Side-chain swaps in a minibinder against Cas6/Csy4

The binder covers a surface of the bacterial type I-F CRISPR-associated endoribonuclease Cas6/Csy4 where a glycine-rich loop runs into a helix, flanked by other helices and by strands. The binder itself is a helical miniprotein of 68 residues.

Target sequence: MRPEHYVTIEVLGSEKGGGFPRPVLAGAILRVLHGVFRQHPGRFALALPGSLFSGLRIFAQTREDLDLLVAAVEFHPAVRDYGRIGYPRTVPLDYSGPWKRYSRYRIPTRKSDREPDGRLRRTRIERADQKNLPYFTLSSSSSGQRFRLYFEVIENAAPSMECQPDSYGFSVASRPFSLPDLP

Starting binder: SRQEEIELAIEGLRIMTDAFEANPAKAYAQFAPTFNVPVLRRTVERLGDPEVTREFEKFLRLFRAAQQ

The two are predicted to dock like this:
């Protein structure tokens, strides 16, 4: 996917968001977006413009992909009540500004952890906390299980023309990519 | 609907309380810059749901403990 169009969902401040902090509201909105992203693998990439958790910016190759996304999510209570969907925009063809990478910090599942007593998973979590990495707290709608999605923000990343995002829209180590850091 | 708003509030409160239980200092640092506890209290009172109220009271205890 080439990141040629974008739309930004502003995460409403605590007064308009019912008193909840932005990381909580952003997580609720991201869970809704994830439902669409996994149905359209590799089509949507996520950036976090401005202050962390103040906005969720979704990049796609076409305006039609963004229109599909907006139509799928705009009436969901989390998006409707705690977000404000901006107008879709085009990335300038001659964009020369900075680029950022939003890289998922992978935590192995218990199933994929080959170490005794889940030691690899525990070590990765401890390292994420020692690095003070930002994270979303998300829940599975089917199980209610809560988990943390840790990520790293790499400033001034080299430009990428092709994006292969995961189901949350993040860059992954095997297929790294950056996005335009537009205002 | 009122019921959808109640469910979102319960989930939001549980996310916060789980974070405070796991690491109070990090939860405080993550959430405090964008909190509005007075507005959250008004939201909880407006909803009037016993489960929302119980989760809010748990959150308040954990939040106050983390400030120390």
């Amino acid at each position: 996917m080439r990141p040629e169009h974008y739309v930004t969902i502003e995460v409403l401040g605590s007064e308009k968001g019912g008193g909840f902090p932005r990381p909580v509201l952003a997580g609720a909105i991201l869970r809704v977006l994830h439902g669409v992203f996994r149905q359209h693998p590799g089509r949507f990439a996520l950036a976090l413009p401005g202050s962390l958790f103040s906005g969720l910016r979704i990049f796609a190759q076409t305006r039609e992909d963004l229109d599909l996304l907006v139509a799928a999510v705009e009436f969901h209570p989390a998006v409707r009540d705690y977000g404000r969907i901006g107008y879709p925009r085009t990335v300038p063809l001659d964009y020369s500004g900075p680029w950022k990478r939003y890289s998922r910090y992978r935590i192995p599942t218990r199933k994929s952890d080959r170490e005794p007593d889940g030691r690899l998973r525990r070590t990765r979590i401890e390292r994420a906390d020692q690095k003070n990495l930002p994270y979303f707290t998300l829940s599975s709608s089917s199980s209610g299980q809560r988990f943390r999605l840790y990520f790293e923000v790499i400033e001034n990343a080299a430009p990428s023309m092709e994006c292969q995002p995961d189901s949350y829209g993040f860059s992954v180590a095997s297929r790294p990519f950056s996005l335009p850091d537009l205002p | 609907s009122r019921q959808e708003e109640i469910e979102l509030a319960i989930e939001g409160l549980r996310i916060m309380t789980d974070a405070f239980e796991a690491n109070p200092a990090k939860a405080y640092a993550q959430f405090a810059p964008t909190f509005n506890v007075p507005v959250l209290r008004r939201t909880v009172e407006r909803l009037g749901d016993p489960e929302v109220t119980r989760e809010f009271e748990k959150f308040l205890r954990l939040f106050r403990a983390a400030q120390q």

All structures and effects described here come from a structure prediction model, and real binding may differ. Each mutant is made from and compared with the reference, the best design so far, which is initially the starting binder.

The first mutant has glutamine in place of Ser1 and aspartate in place of Glu4. At the binder's tip, Ser1 grazes target Arg80, while Glu4 in the first helix rests on target Pro77. Predicted binding is about the same. Both new residues keep those contacts, suggesting that this end tolerates modest polar swaps.

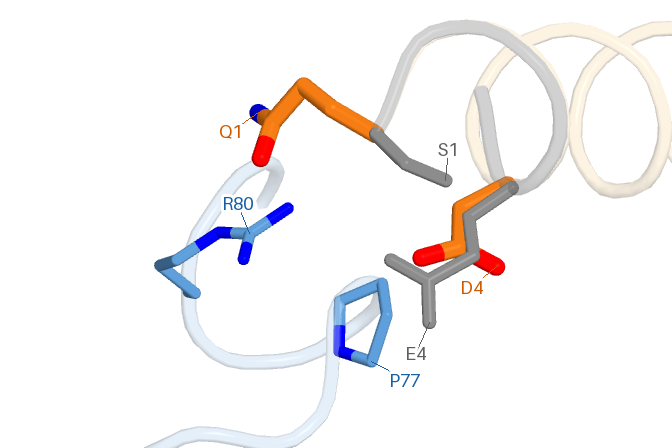
Glutamine and aspartate in place of Ser1 and Glu4, with old side chains gray, new ones orange, and target Pro77 and Arg80 blue. Here and below, any dashes link polar atoms that lie close in one sampled model; the discussion ignores those that don't recur across predictions.

Next comes phenylalanine in place of Leu8, a first-helix residue lying against target Pro77, Ala78 and Tyr82. The result is a large predicted gain, and this mutant becomes the reference. The ring keeps Tyr82 but exchanges the other partners for target Phe20, Leu25 and Ala28, probably filling a hydrophobic pocket that leucine cannot span.

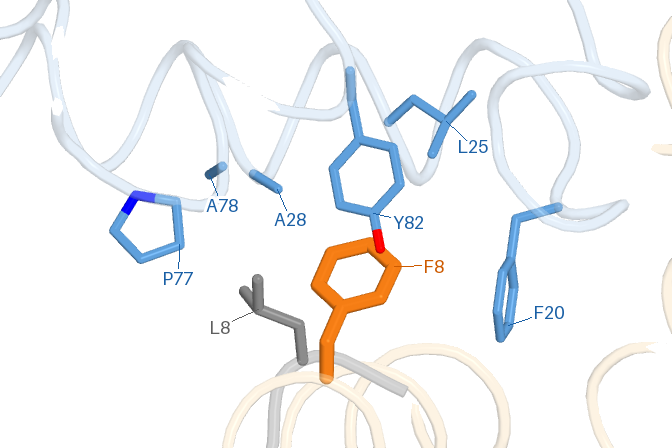
Phenylalanine in place of Leu8, among target Phe20, Leu25, Ala28, Pro77, Ala78 and Tyr82.

One turn along, tryptophan goes in place of Gly12, which only brushes target Phe20 and Val24. Computed binding goes down. The indole meets target Val24, Gly27 and Ala28, but binder Ala9 loses target Phe20, and binder Glu11 moves its salt bridge from target Arg146 to Arg31. The added bulk may disturb how the helix sits.

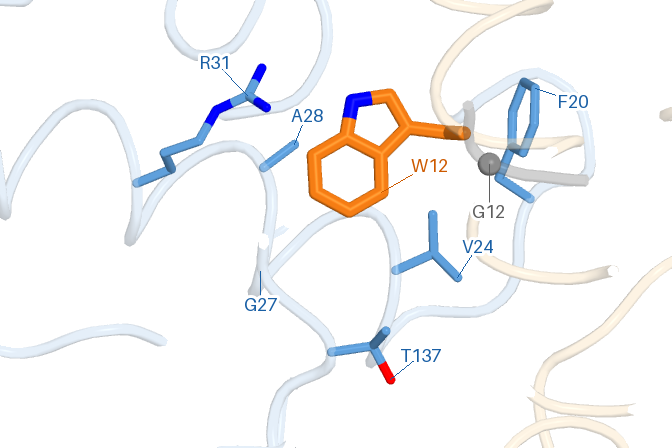
Tryptophan in place of Gly12, near target Phe20, Val24, Gly27, Ala28 and Arg31.

Leucine in place of Ala9 enlarges a first-helix side chain that touches target Phe20. This mutant is predicted to bind far worse. Leucine still reaches Phe20, but binder Thr43 loses its hydrogen bond to the backbone of target Gly18. There may be room for only a small residue beside this loop.

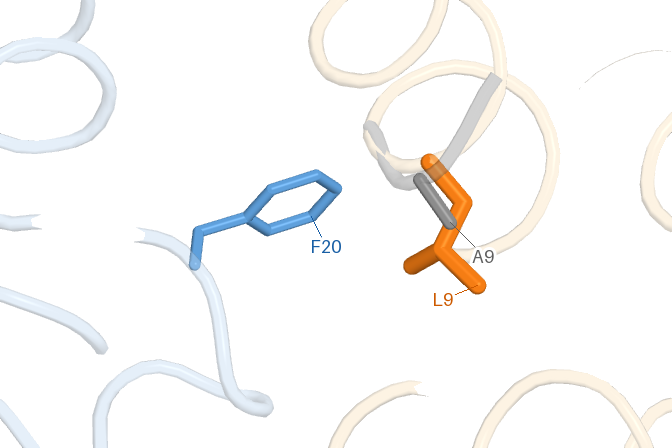
Leucine in place of Ala9, beside target Phe20.

Glycine in place of Phe8 removes the side chain that contacts target Phe20, Leu25, Ala28 and Tyr82. Predicted binding is much weaker. Glycine makes no lasting contact, presumably leaving the pocket empty, and its flexibility may also loosen the helix.

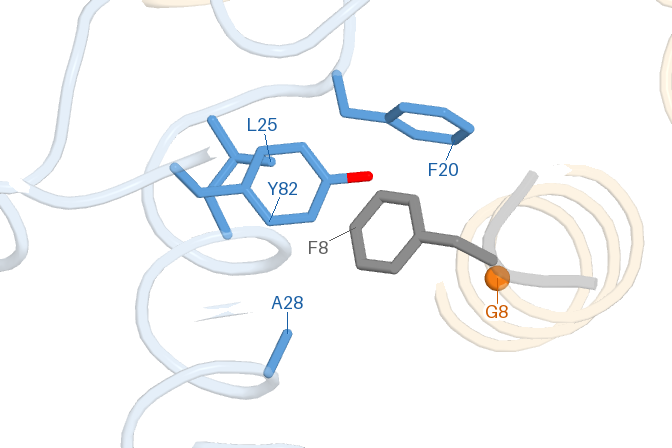
Glycine in place of Phe8, with target Phe20, Leu25, Ala28 and Tyr82.

In the loop after the first helix, phenylalanine goes in place of Asn23, which just reaches target Asp129. The mutant is expected to be a weaker binder. The ring lies against Asp129, likely a poor match because it shields a charge from water without offering a hydrogen bond.

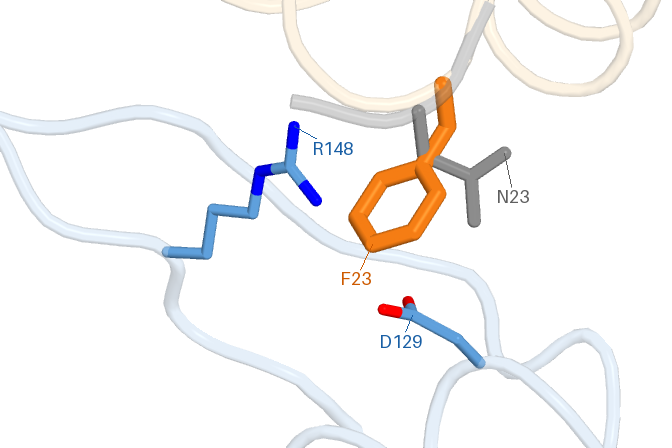
Phenylalanine in place of Asn23, near target Asp129 and Arg148.

A double mutant has leucine in place of Phe8, the pocket residue, and methionine in place of Gln30, which touches target Tyr135 from the second helix and hydrogen bonds to its backbone. Together they give a predicted loss. Leucine returns to target Pro77, Ala78 and Tyr82, while methionine meets target Pro23 and Tyr135 without the hydrogen bond. Either swap could be responsible.

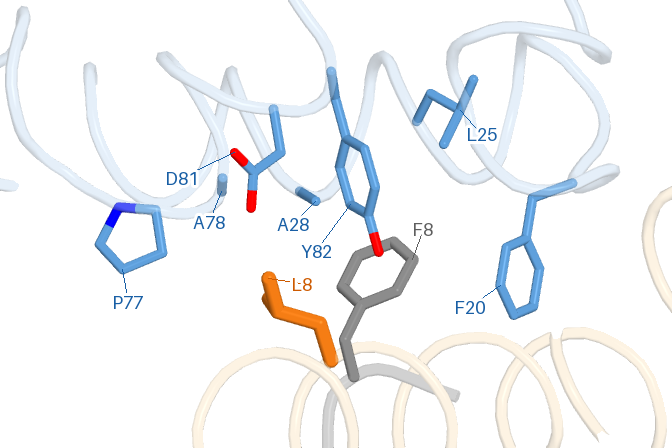
Leucine in place of Phe8, with target Phe20, Leu25, Pro77, Ala78 and Tyr82.

Isoleucine in place of Phe8 offers a branched side chain where the ring spans target Phe20, Leu25, Ala28 and Tyr82. Computed binding goes down sharply. Isoleucine touches only target Pro77 and Ala78, so hydrophobicity alone seems insufficient without suitable reach and shape.

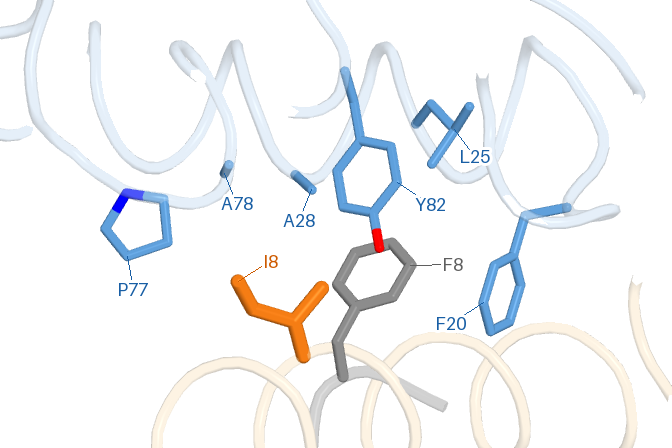
Isoleucine in place of Phe8, among target Phe20, Leu25, Ala28, Pro77, Ala78 and Tyr82.

Another mutant combines tyrosine in place of Phe8, at the same pocket, with isoleucine in place of Leu40, which leans on target Gly19 and Phe20 from the third helix. Predicted binding is far weaker. The model cannot place this binder reliably, so no contacts explain the result. Burying a hydroxyl or changing the branching beside the target loop could each be costly.

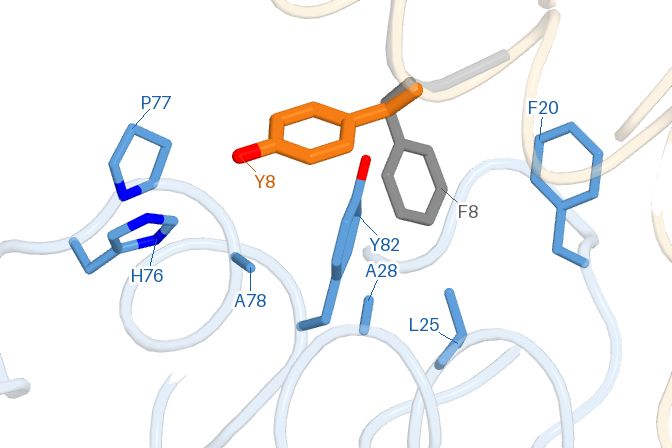
Tyrosine in place of Phe8, with target Phe20, Leu25, Ala28, His76 and Tyr82.

Tryptophan in place of Gln30 comes together with serine in place of Val39. The glutamine bonds to the backbone of target Tyr135, and the valine, in the third helix, covers target Glu15, Gly18 and Gly19. The predicted loss is large. Tryptophan spreads over target Pro23, Leu52, Phe53, Pro134 and Tyr135 but lacks the hydrogen bond, while serine only skims valine's partners. The two effects cannot be separated, but the wider contact evidently does not offset the cost.

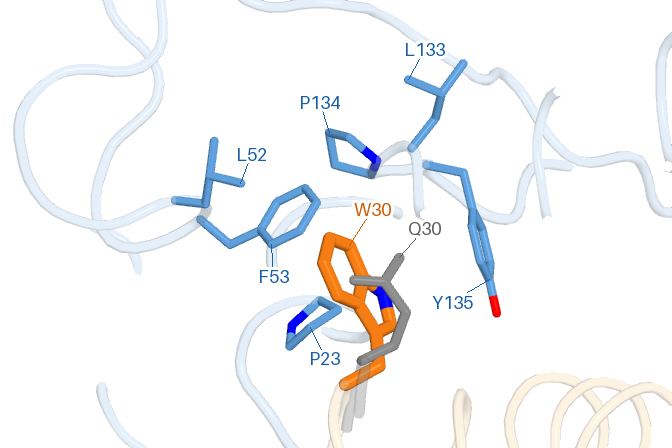
Tryptophan in place of Gln30, near target Pro23, Leu52, Phe53, Pro134 and Tyr135.

In the second helix, arginine goes in place of Lys26, which contacts target Asp129 and Tyr135 and hydrogen bonds to the backbone of target Leu133. This mutant is predicted to bind better and becomes the reference. Arginine keeps those interactions, adds target Asn132 and forms a salt bridge with Asp129. Its broad guanidinium group probably serves the acid and the backbone together more easily than lysine's amine does.

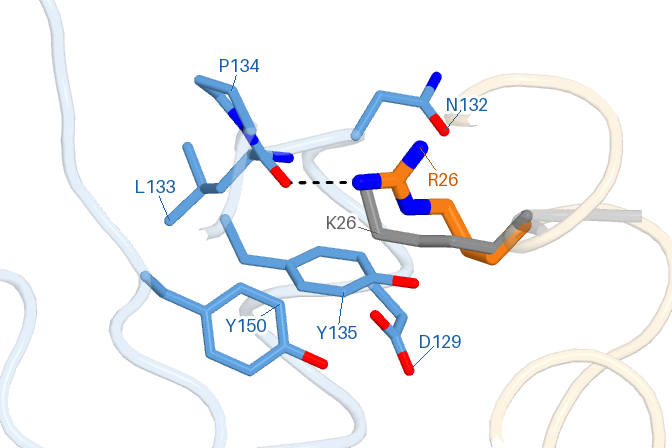
Arginine in place of Lys26, beside target Asp129, Asn132, Leu133 and Tyr135.

Tryptophan in place of Phe35 enlarges a binder loop residue that sits on target Pro21. Computed binding hardly changes, and the swap is not kept. The bigger ring still touches only Pro21, so its extra surface appears to go unused.

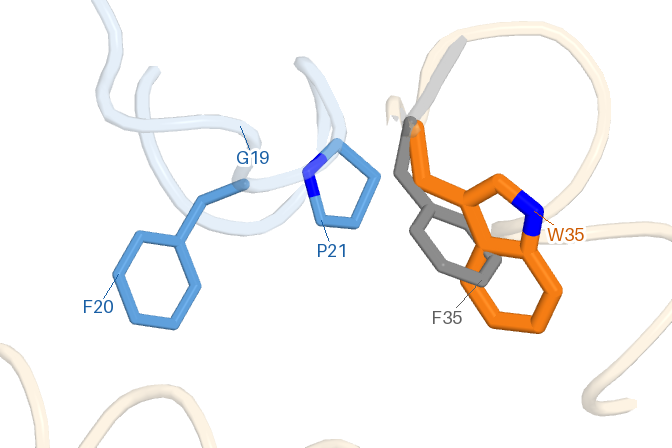
Tryptophan in place of Phe35, with target Gly19, Phe20 and Pro21.

Valine then goes in place of Gln30, which in this reference contacts target Pro23 and Tyr135 and bonds to the latter's backbone. Predicted binding is weaker. Valine retains both neighbors, but its side chain cannot hydrogen bond. The methionine and tryptophan mutants lack that bond too, which suggests it is what makes glutamine useful here.

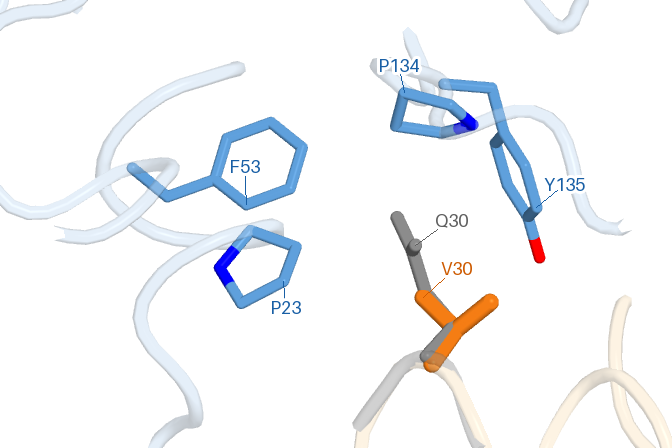
Valine in place of Gln30, near target Pro23, Phe53, Pro134 and Tyr135.

Leucine in place of Phe8 now appears alone, replacing the ring that meets target Phe20, Leu25, Ala28 and Tyr82. The mutant is expected to be a weaker binder. Leucine again settles on target Pro77, Ala78 and Tyr82. This supports the need for reach, and shows that the swap is costly even without methionine at binder position 30.

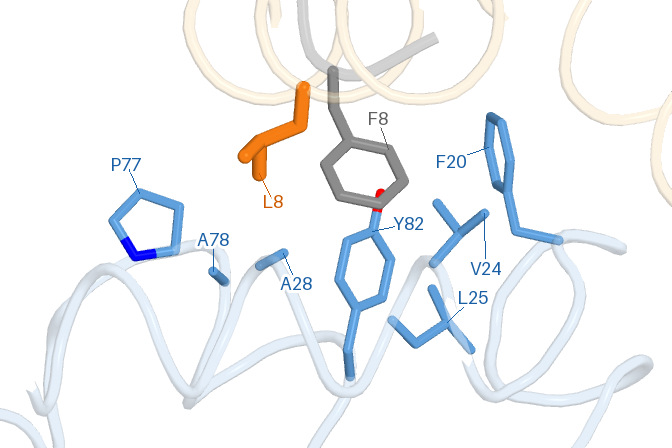
Leucine in place of Phe8, among target Phe20, Leu25, Ala28, Pro77, Ala78 and Tyr82.

In the third helix, asparagine goes in place of Arg42, which forms a salt bridge with target Glu15. Predicted binding stays roughly level, and the reference keeps arginine. Asparagine has no stable target partner, so the bridge seems to contribute little, as is common for ion pairs exposed to water.

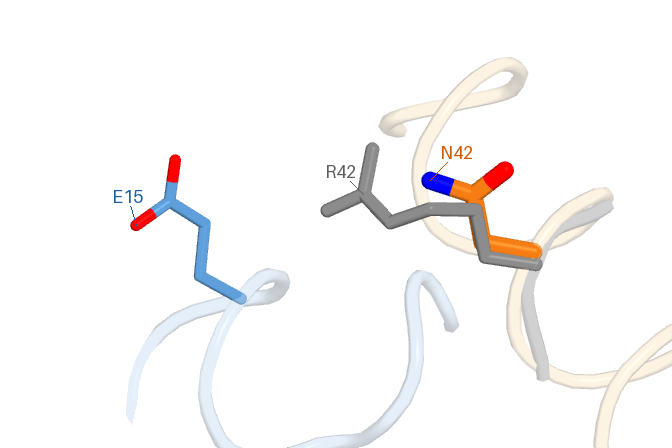
Asparagine in place of Arg42, near target Glu15.

Glutamate in place of Asp18 is paired with leucine in place of Phe35. The aspartate, in the first helix, forms a salt bridge with target Arg146, and the phenylalanine rests on target Pro21. Computed binding goes up, and both swaps enter the reference. Glutamate keeps the bridge and also lies against Arg146, while leucine maintains the Pro21 contact. The longer acid may fit better, but neither swap can be credited alone.

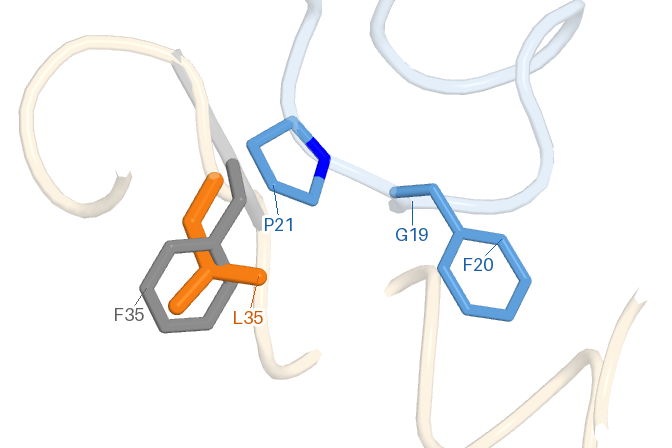
Leucine in place of Phe35, with target Gly19, Phe20 and Pro21.

Lysine in place of Thr34 alters a binder loop residue that touches target Arg22 and hydrogen bonds to its backbone. A large predicted loss follows. Lysine contacts target Pro21, gives up the hydrogen bond and brings its positive charge near Arg22. Both the missing bond and the repulsion probably contribute.

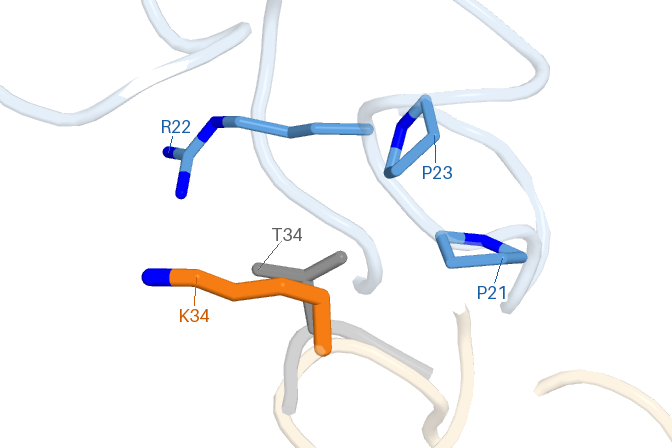
Lysine in place of Thr34, beside target Pro21, Arg22 and Pro23.

The best design overall carries phenylalanine in place of Leu8, glutamate in place of Asp18, arginine in place of Lys26 and leucine in place of Phe35. Its interface is modelled with confidence, and it is expected to be a much stronger binder than the start.

Final binder: SRQEEIEFAIEGLRIMTEAFEANPARAYAQFAPTLNVPVLRRTVERLGDPEVTREFEKFLRLFRAAQQ

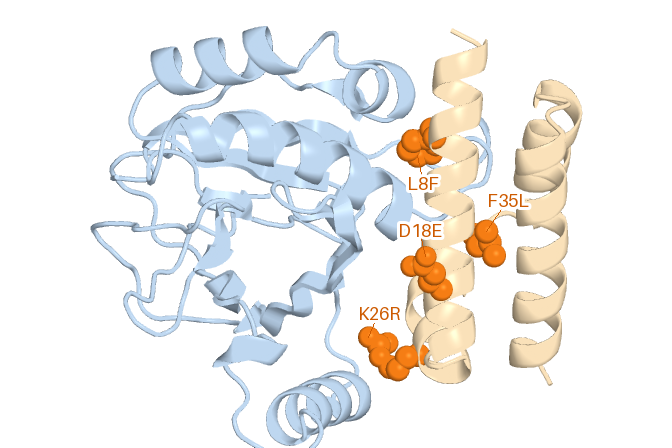
The whole final complex, with the target pale blue, the binder pale orange and side chains that differ from the start as orange spheres.

Against this target, the predictions favor a hydrophobic center built around target Phe20. The clearest preference is for phenylalanine at binder position 8, with small neighbors in Ala9 and Gly12. Binder Leu13, Met16, Phe31, Val39 and Leu40 cover the target loop and the start of the following helix, though none is swapped alone. Binder position 35 appears to accept hydrophobic side chains of several sizes.

Around that center, the predictions favor polar groups that bond to the target's backbone: binder Arg26 to Leu133, with a salt bridge to target Asp129, binder Gln30 to Tyr135, and binder Thr34 to Arg22. Binder Glu18, facing target Arg146, is favored in company with binder Leu35. The binder swaps to avoid are glycine, leucine or isoleucine at position 8, bulk at 9 or 12, phenylalanine at 23, a nonpolar residue at 30 and a positive charge at 34.